The target is a cystatin domain-containing protein from Coffea: MQRARRKDPYADFRQYPTNKLADLDLIHNYIRQIKESDGFDVDVYPGRCFAAVYVPRPEFKEPCQLRTDAIEMSQLALAQFNSDNRDSKGVPYEFQGIERVVSYSCNGEIFLITFQAREAETDDIKTFQAKVFDPPGLDEEEEREVMLVRLKEF
The starting binder is a 79-residue minibinder: SRRRRRYRRRYIMLVEEFRDLKMEAVEEASKKTSETNKEKAEKERKKLREILEKYNMDPAVNKEFIEEFEKVIYFAFGV

The two are predicted to dock like this:
Amino acid sequence: MQRARRKDPYADFRQYPTNKLADLDLIHNYIRQIKESDGFDVDVYPGRCFAAVYVPRPEFKEPCQLRTDAIEMSQLALAQFNSDNRDSKGVPYEFQGIERVVSYSCNGEIFLITFQAREAETDDIKTFQAKVFDPPGLDEEEEREVMLVRLKEF
Amino acid sequence: SRRRRRYRRRYIMLVEEFRDLKMEAVEEASKKTSETNKEKAEKERKKLREILEKYNMDPAVNKEFIEEFEKVIYFAFGV
Repeated sequence: MQRARRKDPYADFRQYPTNKLADLDLIHNYIRQIKESDGFDVDVYPGRCFAAVYVPRPEFKEPCQLRTDAIEMSQLALAQFNSDNRDSKGVPYEFQGIERVVSYSCNGEIFLITFQAREAETDDIKTFQAKVFDPPGLDEEEEREVMLVRLKEF
Repeated sequence: SRRRRRYRRRYIMLVEEFRDLKMEAVEEASKKTSETNKEKAEKERKKLREILEKYNMDPAVNKEFIEEFEKVIYFAFGV
């Protein structure tokens, strides 16, 4: 089955000024956000010269293929979390919604998704972080891979 | 298969080290040191060569990383 294509995250940034020193504060803030949050909480983007690095994906907020894909990957990650923790007297979580999406390219795409899920017995809402590899659409044998799923620490 | 998964994992690790190197290069460009931008750029190029040797990917893959890194070097150091 052929997957629908997502918007090119770099389309608006194809040409970036190579000597624009006025953006150094933006660049330093961007790097700080990445380091402090392991790439999950990035809301600034300094331009295409960083294109192979973390790209905030605010289009998840509206109906689109990226949003659909991010929900699917969050649900995949949550299923793995629930399976990995079945022995801990805890109850399963149910996906609630997406808080933030960041991605970067790596012959495919790595998604860094912050999402909420509801604990079944308590109805408590918890925030999760998931890192999911989404393979390129040319090889139907490749599967999405959950690389990390965890409760977010505040 | 396990072989494809191991290759993919190795490639992802390379991408992540490359990502870190790109961010390092930009940070080095903003530091006030005695080194020229040309000297800083060559140090960063050497680090990339070491990373590519470490992961030992296909030559075509390595070429793509080298070409992309030269764009980062030009942005960061102007050389």

Where do these two chains meet? On the target, the site combines three surfaces. A helix offers the greasy side chains Leu24, Ile27, Ile31 and Ile34, with His28 and Lys35 among them. Strands contribute Tyr104, Ile110, Lys131, Phe133, Glu145 and Met147. Loops add Cys49, Phe50, Ala51, Val53, Tyr54, Cys106 and Glu142. The binder answers mostly with its long first helix, from Arg4 to Ser30, while Tyr74 and Phe75 on its third helix reach the target near Thr18 and Cys49. Every structure and every outcome described here comes from calculation; nothing has been measured at the bench.

Start with the binder's Ile12, in the first helix, which rests on the target's Phe133 and Met147. What happens if a charge goes there, isoleucine 12 to arginine?

Prediction: binding is essentially unchanged, and the parent stays as it is. The new Arg12 still lies against target Phe133, touches Cys106 and Ile110, and forms a salt bridge with Glu145. Meanwhile the binder's Arg8 switches its own salt bridge from Glu145 to Glu142. A plausible reading is that the new charge pairing offsets the greasy contact lost at Met147.

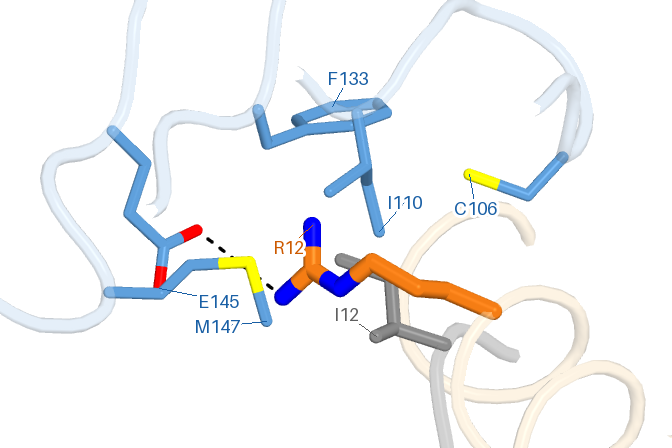
Isoleucine 12 to arginine, with the old side chain in gray, the new one in orange and target residues Cys106, Ile110, Phe133, Glu145 and Met147 in blue. Throughout, dashed lines are the polar contacts of just the one model drawn; the description keeps to bonds found in a majority of the models.

Next, two changes together on the first helix: arginine 19 to alanine and serine 30 to glutamate. Arg19 packs on the target's Val53 and Tyr54 and hydrogen-bonds to Tyr54, but it also sits close to Lys131. Ser30 hydrogen-bonds to His28. Does the pair help or hurt?

Prediction: the variant ranks far higher, and both changes carry forward into a new parent. Ala19 keeps only the contact with Val53, and Glu30 lies against His28. Removing one of two neighboring positive charges probably helps, but the changes arrive together, so neither can claim the gain.

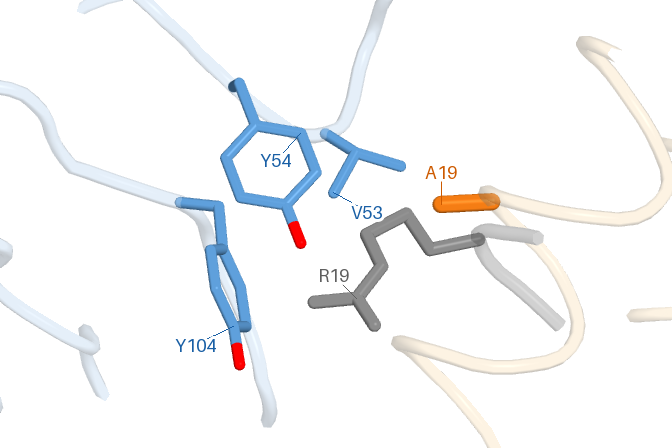
Arginine 19 to alanine, beside target residues Val53, Tyr54 and Tyr104.

The binder's Lys22 hydrogen-bonds to the backbone of the target's Phe50. Can the design afford lysine 22 to serine?

Prediction: it can, and the variant comes out ahead of the parent, so Ser22 is kept. The hydrogen bond disappears and Ser22 makes only slight contact with Phe50 and Ala51, while the binder's Phe75 now meets Cys49. Perhaps a smaller side chain suits this loop better, though the contacts alone don't account for the gain.

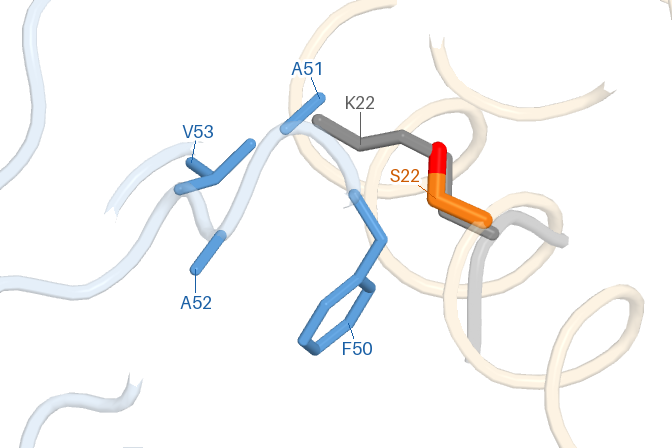
Lysine 22 to serine, beside target residues Phe50, Ala51, Ala52 and Val53.

Now consider the binder's Phe18, which packs on the target's Ala51. What does phenylalanine 18 to lysine do?

Prediction: predicted binding is greatly reduced, and the parent is retained. Lys18 finds no lasting partner on the target, and Phe75 loses its contact with Cys49. The likely reason is that a charged chain cannot replace a greasy aromatic one here.

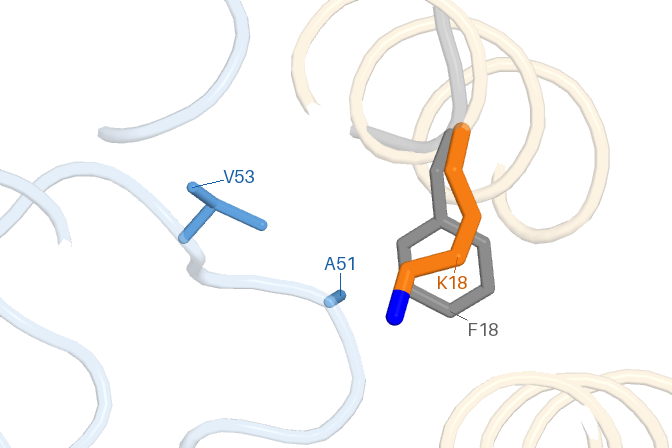
Phenylalanine 18 to lysine, beside target residues Ala51 and Val53.

How much can one carbon matter? The binder's Glu16 hydrogen-bonds to the target's Tyr104, packs against it, and forms a salt bridge with Lys131. Try glutamate 16 to aspartate, which keeps the charge and shortens the chain.

Prediction: the variant falls far behind the parent, which stays in place. Asp16 retains both the hydrogen bond and the salt bridge; what goes missing is the packing on Tyr104. The shorter side chain probably fills the space less well, yet so large a drop is more than this one lost contact readily explains.

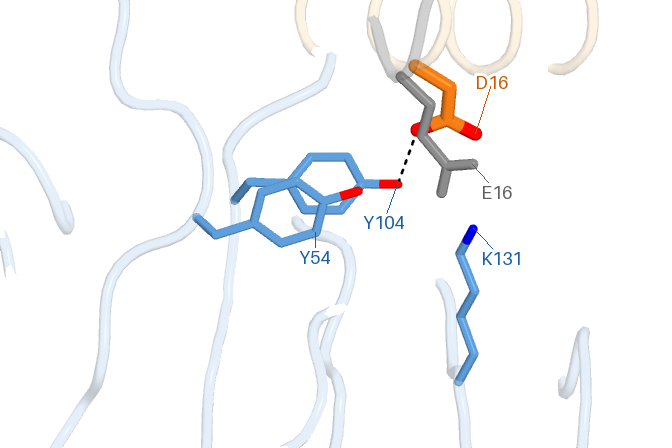
Glutamate 16 to aspartate, beside target residues Tyr54, Tyr104 and Lys131.

Would more bulk help at the other end of the helix? Here arginine 8 to tryptophan comes with isoleucine 12 to leucine. In the parent, Arg8 packs on the target's Phe133 and pairs with Glu145, while Ile12 touches Cys106, Ile110, Phe133 and Met147.

Prediction: the variant ranks far lower, and neither change is kept. Trp8 gains contacts with Asn107, Pro136 and Glu142, including a hydrogen bond to Glu142, but gives up the salt bridge. Leu12 loses only Cys106. Farther along, Glu16 drops its contacts with Tyr104. The bulky Trp8 may disturb the fit, but the two changes are not separated.

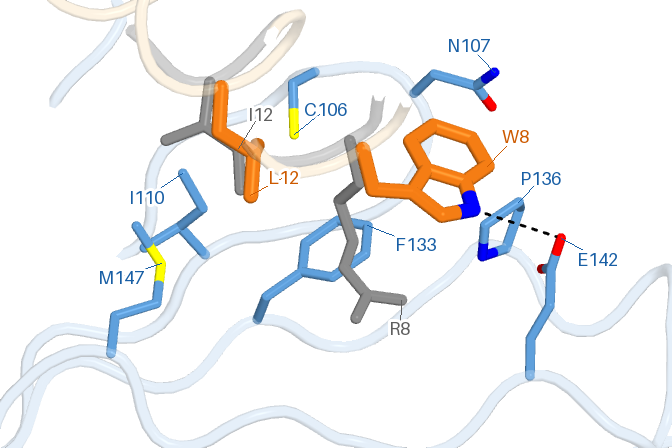
Arginine 8 to tryptophan and isoleucine 12 to leucine, beside target residues Cys106, Asn107, Ile110, Phe133, Pro136, Glu142 and Met147.

Back to position 18 on the binder. If a charge is the problem there, is a smaller greasy side chain acceptable? The change is phenylalanine 18 to valine.

Prediction: the variant comes out behind, though by less than the lysine version, and Phe18 remains. Val18 has no steady contact with the target, so Ala51 loses its partner; Phe75 again loses Cys49, and Val15 loses Cys106. Valine is probably too small to do what phenylalanine does.

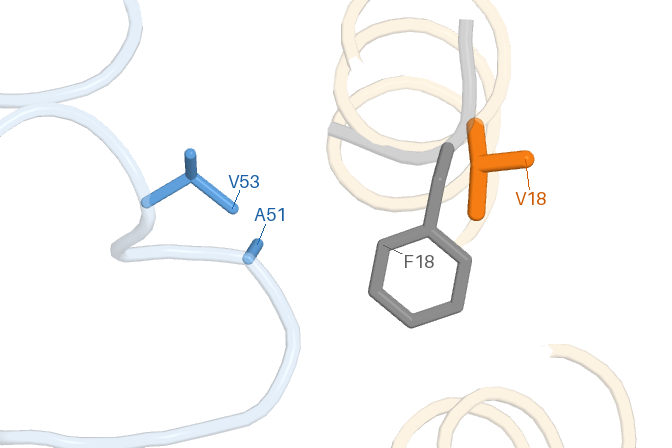
Phenylalanine 18 to valine, beside target residues Ala51 and Val53.

Turn to the third helix, where the parent's Phe75 now packs on the target's Ala22, Ile27, Cys49 and Phe50. What follows from phenylalanine 75 to lysine?

Prediction: binding is sharply reduced, and the parent holds. Lys75 only grazes Thr18, and the whole binder settles in a shifted position. A positively charged chain is a poor match for such a greasy patch, which is the likely cause.

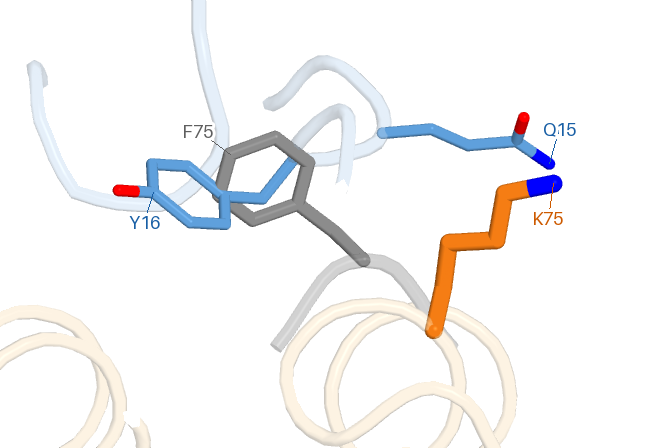
Phenylalanine 75 to lysine, with the old binder laid onto the new pose and target residues Gln15 and Tyr16 drawn.

Can two similar greasy residues trade places? The binder's Val26 packs on the target's Phe50; the change is valine 26 to leucine.

Prediction: the variant ranks lower, and Val26 stays. Leu26 touches Ile31 and Ala51 instead of Phe50. Both side chains are greasy, so the slightly larger size, or the lost contact with Phe50, may be what counts; the contacts don't settle it.

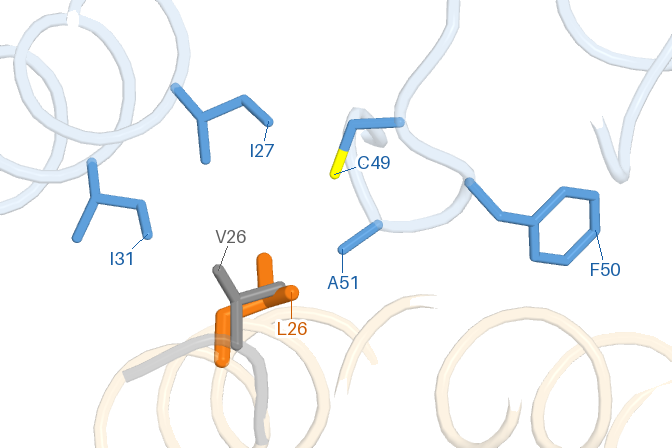
Valine 26 to leucine, beside target residues Ile27, Ile31, Cys49, Phe50 and Ala51.

Lysine fails at position 75 of the binder, but it is charged. Is a greasy, flexible chain enough? Here the change is phenylalanine 75 to methionine.

Prediction: it is not, and the variant lands far behind the parent. Met75 trades Ala22, Ile27, Cys49 and Phe50 for Thr18 and Asn19, a more polar pair. This suggests that the aromatic ring matters, not greasiness alone.

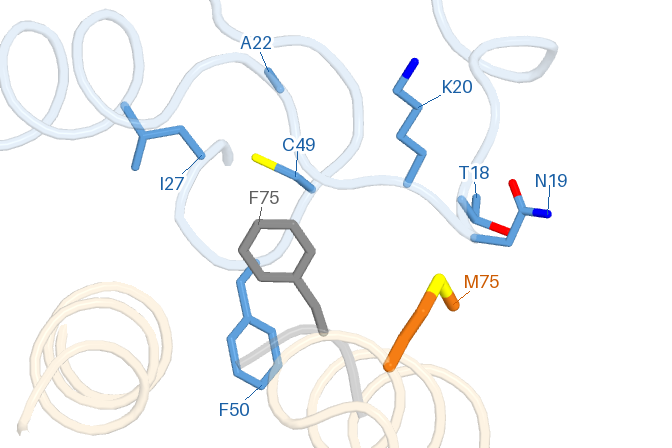
Phenylalanine 75 to methionine, beside target residues Thr18, Asn19, Lys20, Ala22, Ile27, Cys49 and Phe50.

Suppose glutamate 16 to aspartate returns, now joined by glutamate 27 to tryptophan. The binder's Glu27 packs on the target's Ile31 and forms a salt bridge with Lys35. Could an aromatic at 27 make up for the shorter acid at 16?

Prediction: there is no rescue; predicted binding is much reduced, and the parent stands. Asp16 again keeps its polar contacts with Tyr104 and Lys131 but not its packing. Trp27 moves to His28, leaving Lys35 without its salt bridge. Aspartate alone already does badly, so this pair cannot show what tryptophan contributes.

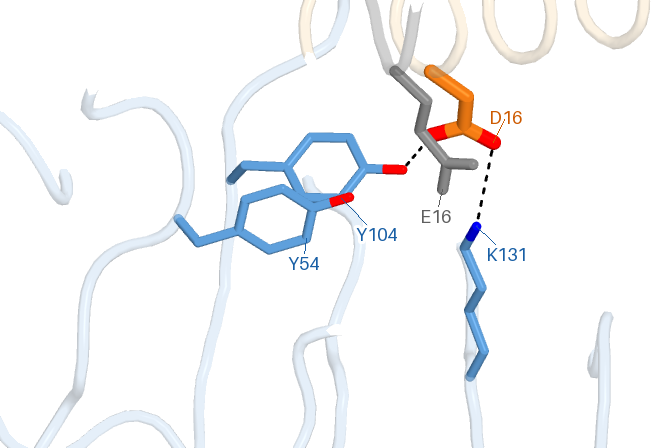
Glutamate 16 to aspartate, beside target residues Tyr54, Tyr104 and Lys131.

What if position 16 on the binder gives up its charge for an aromatic ring? The variant combines glutamate 16 to phenylalanine with valine 72 to alanine, on the third helix, where Val72 packs on the target's Phe50.

Prediction: the variant ranks far below the parent, and both changes are dropped. Phe16 packs on Tyr54, Tyr104 and Ile110, but the salt bridge with Lys131 is gone. Ala72 still touches Phe50 and adds Thr18, while the binder as a whole shifts. Leaving Lys131 unpaired is a likely cost, though the blame can't be divided between the two changes.

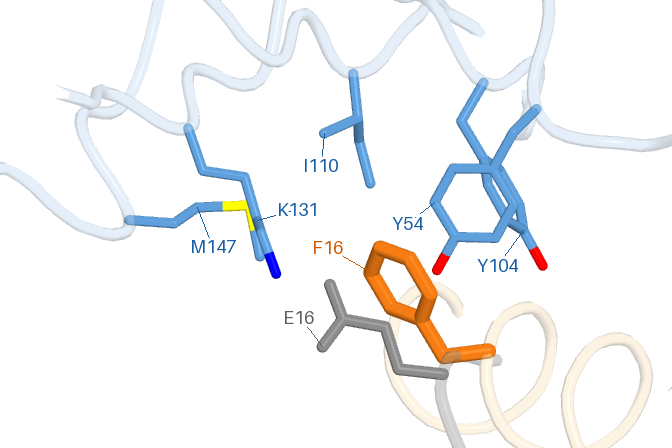
Glutamate 16 to phenylalanine, beside target residues Tyr54, Tyr104, Ile110, Lys131 and Met147.

Near the end of the first helix, the binder's Glu30 hydrogen-bonds to the target's His28 and packs on it. Does glutamate 30 to tyrosine matter?

Prediction: hardly at all; the variant and the parent rank about level, and Glu30 is retained. Tyr30 leaves His28 for Lys20 and Leu24, and the binder's Arg4 loses its salt bridge with Asp139. The new packing seems to make up for the lost polar contact.

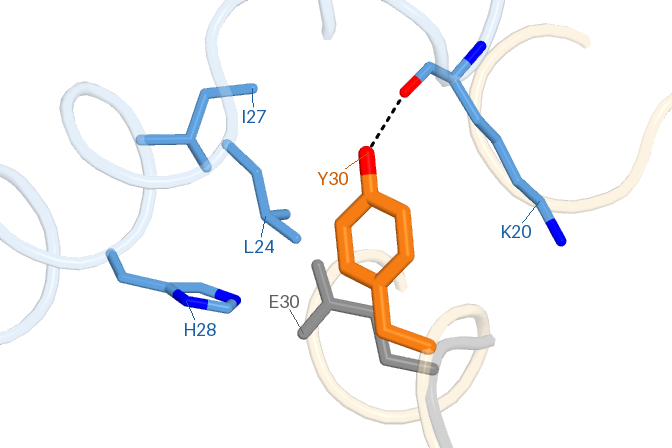
Glutamate 30 to tyrosine, beside target residues Lys20, Leu24, Ile27 and His28.

Now reverse the charge at 16 and enlarge the ring at 18: glutamate 16 to arginine with phenylalanine 18 to tryptophan. Where does that leave the binder?

Prediction: far behind the parent, which is unchanged. Arg16 sits near the target's Lys131, positive beside positive, and its link to Tyr104 now runs through its own backbone. Trp18 still packs on Ala51. Charge repulsion is a reasonable suspect, but the test does not isolate tryptophan's share.

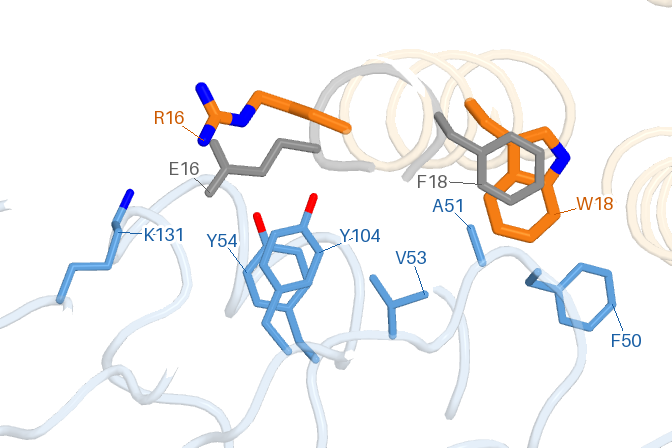
Glutamate 16 to arginine and phenylalanine 18 to tryptophan, beside target residues Phe50, Ala51, Val53, Tyr54, Tyr104 and Lys131.

The earlier pairing left a question open. What does glutamate 27 to tryptophan do by itself on the binder?

Prediction: on its own it also brings a large loss, and Glu27 stays. As before, Trp27 packs on the target's His28 and gives up both Ile31 and the salt bridge with Lys35. The lost charge pairing is the simplest explanation.

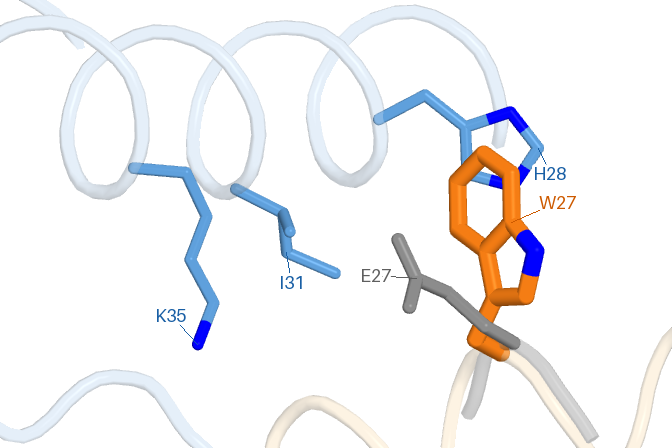
Glutamate 27 to tryptophan, beside target residues His28, Ile31 and Lys35.

Finally, return to the binder's Arg8, which packs on the target's Phe133 and forms a salt bridge with Glu145. Is arginine 8 to asparagine, shorter and uncharged, a step up or down?

Prediction: up; the variant ranks higher than the parent, and Asn8 is carried forward. It still packs on Phe133, and a hydrogen bond to Glu142 replaces the salt bridge. A compact polar side chain may simply fit better, but Trp8 also reached Phe133 and Glu142 in its losing pair, so these contacts cannot be the whole story.

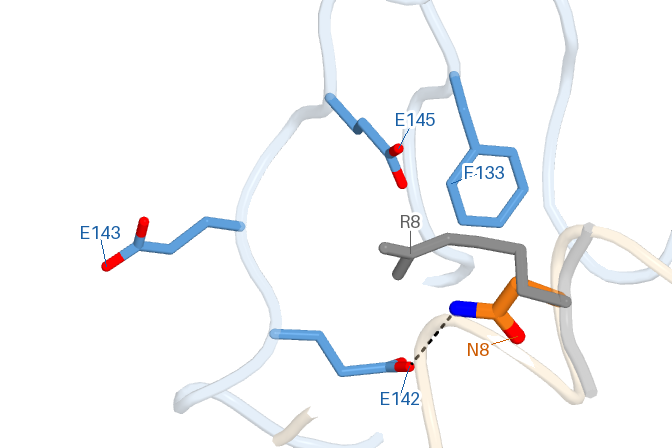
Arginine 8 to asparagine, beside target residues Phe133, Glu142, Glu143 and Glu145.

This last variant is the best design overall, and it ranks far higher than the starting binder. It carries Asn8, Ala19, Ser22 and Glu30: SRRRRRYNRRYIMLVEEFADLSMEAVEEAEKKTSETNKEKAEKERKKLREILEKYNMDPAVNKEFIEEFEKVIYFAFGV

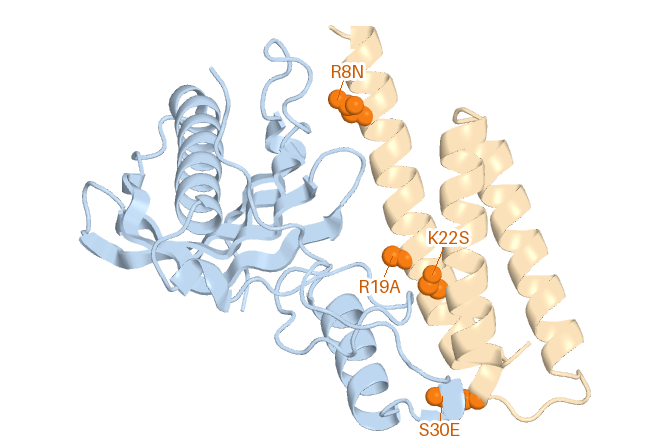
The whole final complex, with the target in pale blue, the binder in pale orange, and the side chains that differ from the start as orange spheres.

So what does this target want from a binder? The predictions favor a first helix with acids at 16 and 27, facing Lys131 and Lys35. At 16, glutamate's length matters as well as its charge, since aspartate does badly alone; at 27, tryptophan is no substitute. They also favor phenylalanine at 18 and 75, near the greasy loop around Cys49 to Val53. Lysine fails at both positions, valine falls short at 18, and methionine falls short at 75. Valine is preferred to leucine at 26.

Other positions are more forgiving or less certain. Position 12 accepts isoleucine or arginine about equally, and 30 accepts glutamate or tyrosine. Small side chains look favorable at 22, where serine beats lysine, and perhaps at 19, where alanine was tested only alongside another change. At 8, asparagine is preferred to arginine, while tryptophan remains unresolved. Above all, the predictions advise against placing positive charge near Lys131 or in the greasy patches, and against giving up an acid that pairs with a target lysine.